Designing a nanobody against a DUF1653 protein

The target is a DUF1653 domain-containing protein from Bacillaceae, possibly just one domain of it.

Target sequence: MEGRIIVKRGEFYKHFKGNTYQVMGLALDSESKEVMVIYKSFKDEITWVRPYSEFTDVHPEHNVKRFKKVEVTE

Starting nanobody: EVQLVESGGGLVRAGGSLRLSCAASLRSSNLVIIEMGWFRQDPGKEREFVAAITSKRGKTSYPDSVKGRFTISKDNARNAVYLQMNNLKPEDTAVYYCAVGVLNLGVHDSLEYWGQGTQVTVSS

Predicted starting complex, target first:
Amino acid sequence: MEGRIIVKRGEFYKHFKGNTYQVMGLALDSESKEVMVIYKSFKDEITWVRPYSEFTDVHPEHNVKRFKKVEVTE
Amino acid sequence: EVQLVESGGGLVRAGGSLRLSCAASLRSSNLVIIEMGWFRQDPGKEREFVAAITSKRGKTSYPDSVKGRFTISKDNARNAVYLQMNNLKPEDTAVYYCAVGVLNLGVHDSLEYWGQGTQVTVSS
Repeated sequence: MEGRIIVKRGEFYKHFKGNTYQVMGLALDSESKEVMVIYKSFKDEITWVRPYSEFTDVHPEHNVKRFKKVEVTE
Repeated sequence: EVQLVESGGGLVRAGGSLRLSCAASLRSSNLVIIEMGWFRQDPGKEREFVAAITSKRGKTSYPDSVKGRFTISKDNARNAVYLQMNNLKPEDTAVYYCAVGVLNLGVHDSLEYWGQGTQVTVSS
């Protein structure tokens, strides 16, 4: 397990299904008060939102990290 | 701005237990705690992840090296996190650092803060 405690804006993450995303920022959900990760797909440029605890979790059905931080050299 | 106060380190024989504590003081209403955790470091090596717990849902994570022996817990009222370390081994000897990740509402991004570290020494 990588030793990073926090997801930061500008970082790149690869979803376990193969797509790569860039973190655009974090925000607070106005209803639940959960911290949300805002991220954009490289493939189709769609912007997505997911709770931080789910963004950083082990997928319950596939038992792999949902997102893994990757380094993008370009 | 965040200040972290760590405590609970010390010298213990192999097979023994220690409990580390860390309390965070938030100096701004614009900060929201996302996650707290513990890292450790031997001299001359990189920091190693030990445990983390998310603030809202309380989801925990551990590397295989400590899983089953260490337990992280939290007290949200005190903005505190605890690490119960059982069945300690000499290879657990390190400086243990508390860390906190916060959301800064003004810039929609995260910040990390680290404690001073507390020494844990496990002798045979």

The site on the target comprises the N-terminal stretch M1 to R9, a largely hydrophobic strand surface around L26, A27, L28 and V35, the neighboring K33 and E34, and a helix bearing Y52, S53 and E54. Numbering runs sequentially along each chain, not by an antibody scheme. Nothing here is measured in a laboratory: structures and binding outcomes alike are computed.

Problem 1. What does A99->H do in the binder's CDR3?

Solution. It gives a better predicted binder, which becomes the running best. Alanine only grazes target I5, whereas the larger histidine rests against I6. Binder E112 also gains a salt bridge to target K8.

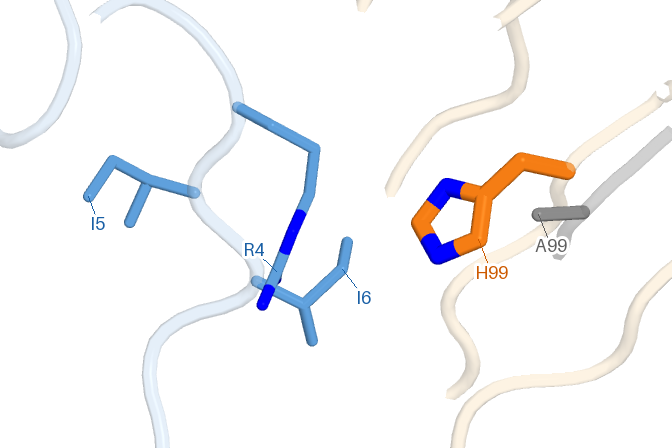
A99->H beside target R4, I5 and I6, with the old side chain gray, the new one orange and target residues blue. Each close-up shows one of several predicted models, with close polar atoms joined by dashes; the description keeps to bonds found in a majority of the models.

Problem 2. With H99 in place, how does L103->F in CDR3 fare?

Solution. It is inferior by the score. Phenylalanine keeps leucine's contacts with target L26, A27 and V35 and adds L28, but binder V107 and H108 lose backbone hydrogen bonds to target R9 and L26. The ring may unsettle the loop.

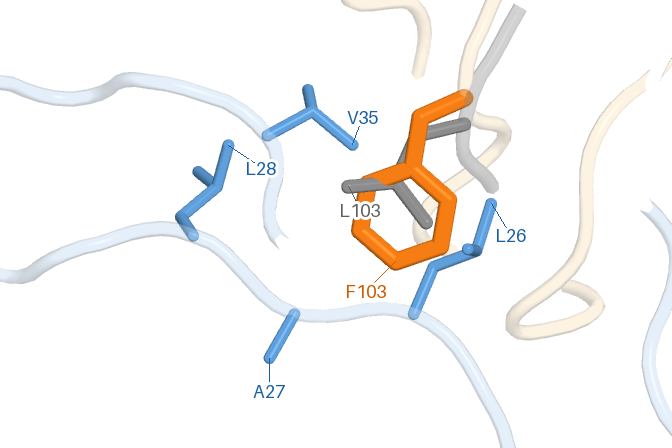
L103->F with target L26, A27, L28 and V35.

Problem 3. What follows from R57->K + K59->R + L103->D, spanning CDR2 and CDR3?

Solution. The variant is a far poorer predicted binder and cannot be placed reliably on the target. In the running best, R57 pairs with target E34 and E54, K59 pairs with target D57, and L103 covers hydrophobic surface. Aspartate plausibly suits that surface badly, but no replacement is isolated.

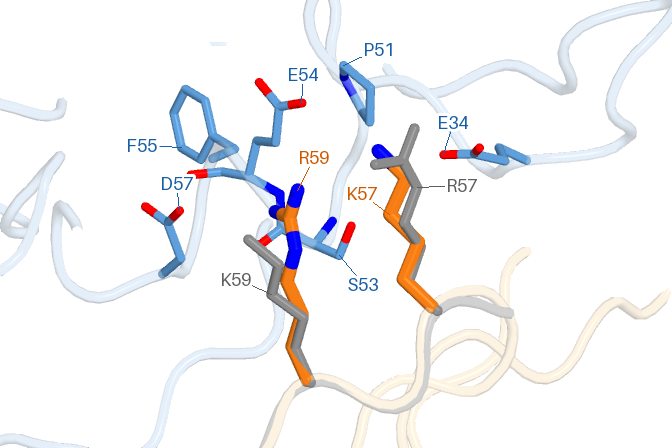
R57->K + K59->R laid onto the earlier pose, near target E34, S53, E54 and D57.

Problem 4. How does D109->E, lengthening a CDR3 acid by one carbon, compare?

Solution. It is computed to be unfavorable. Glutamate forms a salt bridge with target R9 but gives up aspartate's hydrogen bond to that residue's backbone. Reach seems to matter here, beyond charge alone.

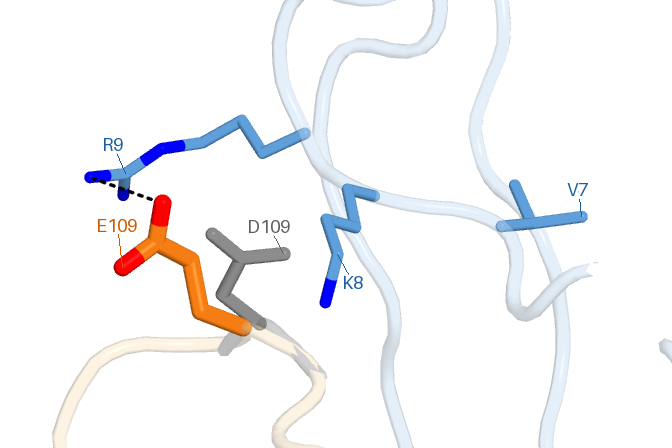
D109->E with target V7, K8 and R9.

Problem 5. What comes of G101->L + L103->F in CDR3?

Solution. By the score, the pair is inferior. Binder L101 lies against target I6 and Y52, where glycine hardly reaches I6, and F103 adds target L28. However, binder H108 again loses its bond to target L26, and E112 its bridge to K8.

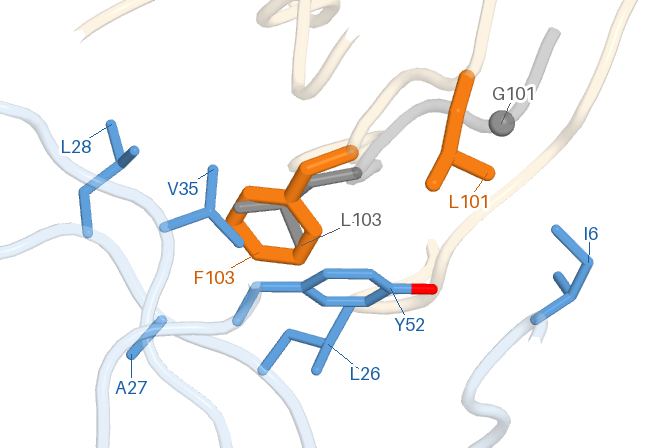
G101->L + L103->F with target I6, L26, L28, V35 and Y52.

Problem 6. And L103->Y on its own?

Solution. A poorer predicted binder results. Tyrosine adds contact with target L28 and a hydrogen bond to the L26 backbone, yet the same binder H108 and E112 links disappear. A new bond need not repay losses nearby.

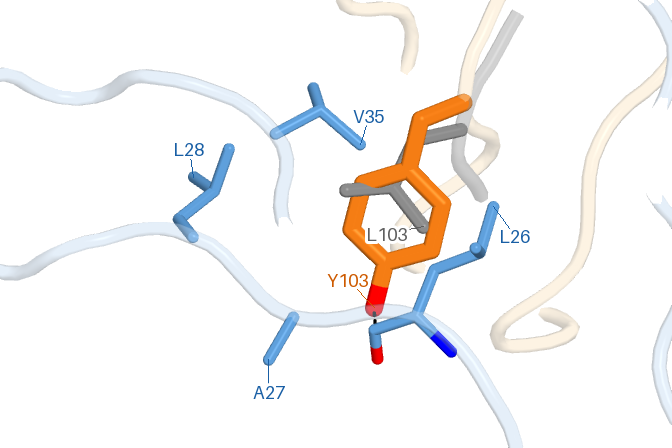
L103->Y with target L26, A27, L28 and V35.

Problem 7. How does K59->Y + L103->W fare?

Solution. It is far inferior by the score, with no dependable bound arrangement. The replacements remove the lysine paired with target D57 and the leucine on the strand surface. Tryptophan may be too bulky, but there are no contacts to confirm this.

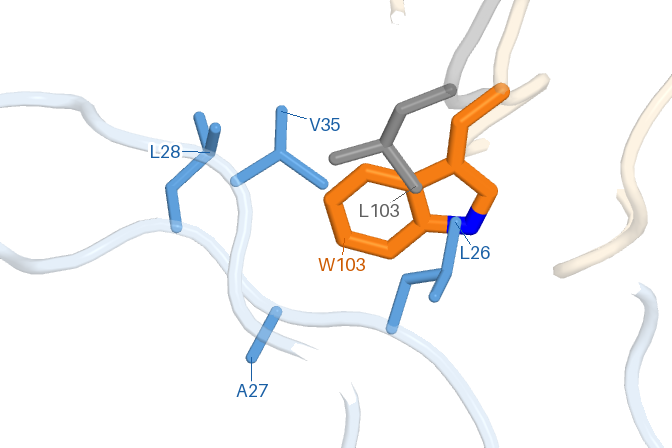
L103->W with target L26, A27, L28 and V35.

Problem 8. What about K59->N + S110->L + E112->W, across CDR2 and CDR3?

Solution. This round is computed to be strongly unfavorable, and the binder's position becomes uncertain. Beforehand, binder K59 and E112 form salt bridges with target D57 and K8, while S110 hydrogen-bonds to the V7 backbone. Which loss matters is unresolved.

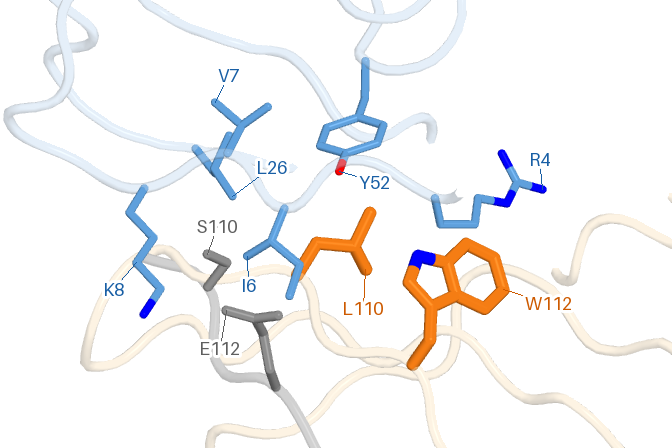
S110->L + E112->W with target R4, I6, V7 and K8.

Problem 9. What does K59->I + G101->L do?

Solution. It is superior by the score and becomes the running best. Binder I59 gives up the bridge to target D57 and only brushes S53, while L101 meets target I6 and Y52. Filling the space beside these hydrophobic residues may help, though neither replacement is tested alone.

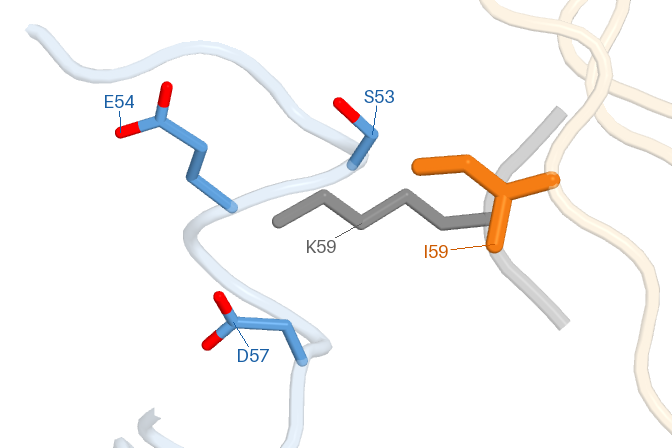
K59->I with target S53, E54 and D57.

Problem 10. On this background, how does L103->F + L105->V in CDR3 compare?

Solution. It makes a poorer predicted binder. F103 touches the same four target residues that leucine now does, and V105 loses a faint contact with target L28. These small differences do not explain the result.

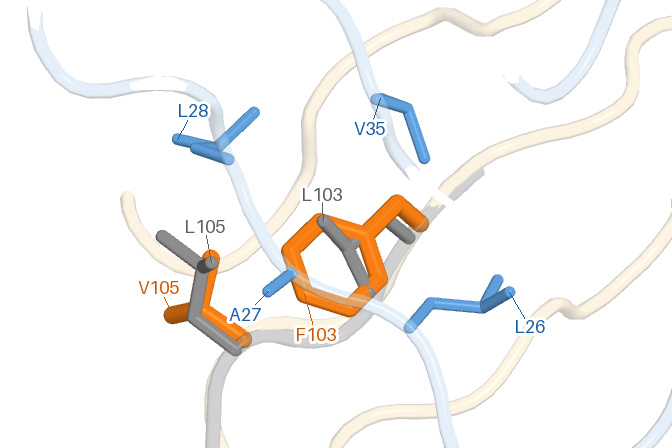
L103->F + L105->V with target L26, A27, L28 and V35.

Problem 11. What follows from L101->R + D109->E?

Solution. The pair is computed to be unfavorable. Binder R101 keeps target I6 but loses Y52, and E109 leaves target R9 to lie against I5 and K8. The binder shifts, and its R57 loses the bridge to target E54. Either replacement could be responsible.

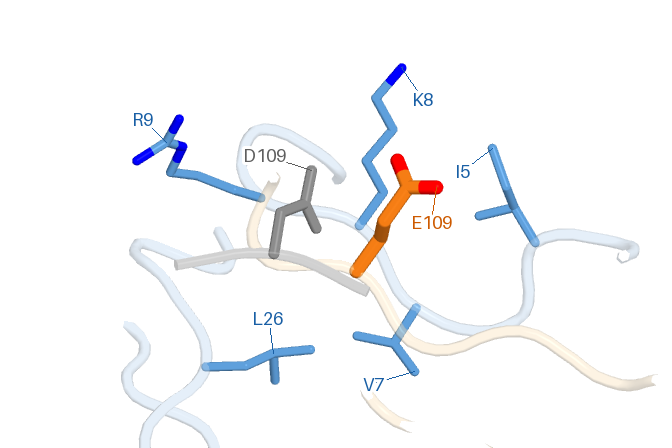
D109->E with target I5, K8 and R9.

Problem 12. How does I34->V + L101->N + S110->V, in CDR1 and CDR3, fare?

Solution. It is inferior by the score. Binder V34 retains target V35 and Y52, the polar N101 loses Y52, and V110 settles against target I6, V7 and Y52. The binder shifts here too, so the new contacts may come at a cost to the overall fit.

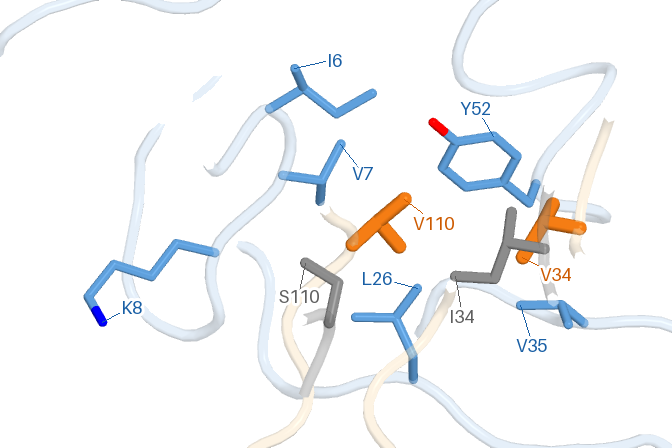
I34->V + S110->V with target I6, V7, V35 and Y52.

Problem 13. What comes of L105->Q + L111->M + E112->D in CDR3?

Solution. The set is computed to be favorable, and all three carry forward. Binder position 105 still skims target L28, 111 loses a marginal contact with K8, and 112 stays against I6. The contacts offer no clear reason for the gain.

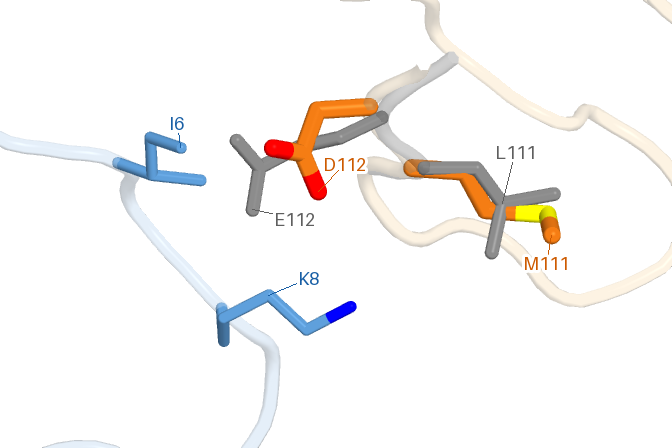
L111->M + E112->D with target I6 and K8.

Problem 14. What does D109->E do in this altered loop?

Solution. It yields a far poorer predicted binder. Glutamate keeps the hydrogen bond to the target R9 backbone this time, but loses the salt bridge aspartate now makes with K8. As in round 4, the longer acid apparently cannot reproduce aspartate's geometry.

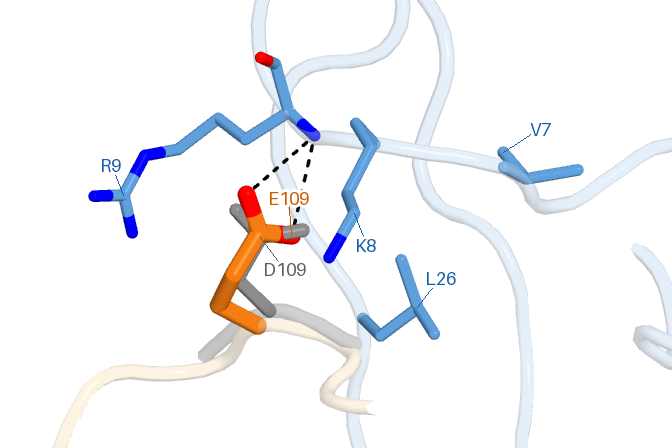
D109->E with target V7, K8, R9 and L26.

Problem 15. How does S61->R + L101->I, in CDR2 and CDR3, compare?

Solution. Superior by the score, it becomes the running best. Serine scarcely reaches target R4, whereas the long arginine hydrogen-bonds to the G3 backbone and lies along I5. Binder I101 keeps target I6 but loses Y52, and target R4 switches its salt bridge from binder E35 to D112. The added N-terminal contacts may explain the gain, but the two replacements are not separated.

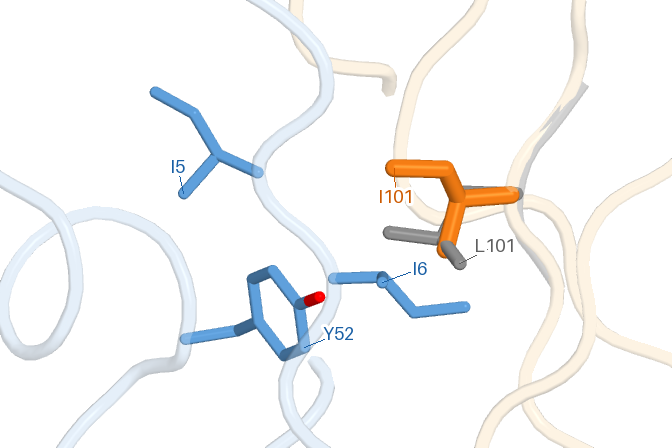
L101->I with target I5, I6 and Y52.

Problem 16. What about R57->S + D109->L?

Solution. This is computed to be unfavorable. Binder S57 hydrogen-bonds to target E34 but cannot form arginine's salt bridges with E34 and E54. L109 touches target I5 and K8, forfeiting the K8 bridge and the R9 backbone bond. The binder shifts, and its framework F39 leaves the target's N-terminus. The lost charge pairs probably help to position it.

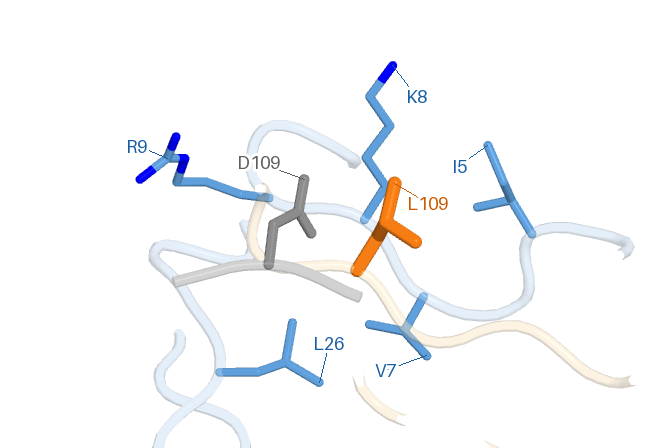
D109->L with target I5, K8 and R9.

The overall best is the design from round 15, a far better predicted binder than the start. It carries K59->I + S61->R + A99->H + G101->I + L105->Q + L111->M + E112->D.

Final sequence: EVQLVESGGGLVRAGGSLRLSCAASLRSSNLVIIEMGWFRQDPGKEREFVAAITSKRGITRYPDSVKGRFTISKDNARNAVYLQMNNLKPEDTAVYYCHVIVLNQGVHDSMDYWGQGTQVTVSS

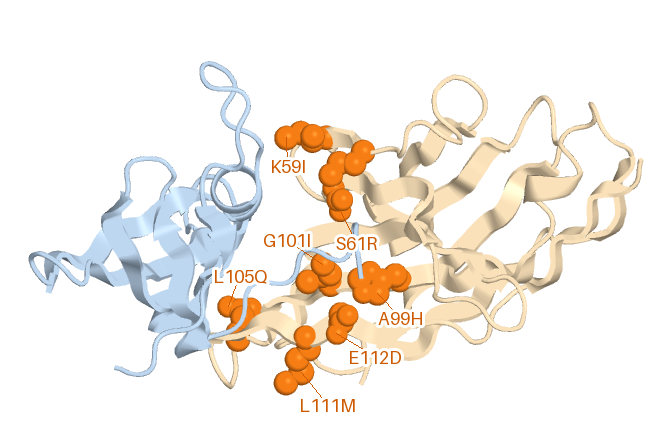
The final complex, with the target pale blue, the binder pale orange and side chains that differ from the start as orange spheres.

The predictions favor a binder that combines moderately sized hydrophobic side chains with well-placed charges. In CDR3, they favor leucine at 103 on target L26, A27 and V35, and aspartate at 109 beside K8 and R9. Histidine is preferred to alanine at 99, while leucine or isoleucine at 101, against target I6, has support only from combined replacements. Binder V107, H108 and S110 secure the loop through hydrogen bonds involving the backbone.

Elsewhere, the modelled interface rests on binder I34 against target V35 and Y52, and on arginine at 57 between target E34 and E54. Binder R61, D112, F39 and F49 engage the target's N-terminus, while the salt bridge from binder position 59 appears dispensable. The predictions argue against aromatic rings at 103, a longer acid at 109, and combinations that remove R57 or S110, even when they create new contacts.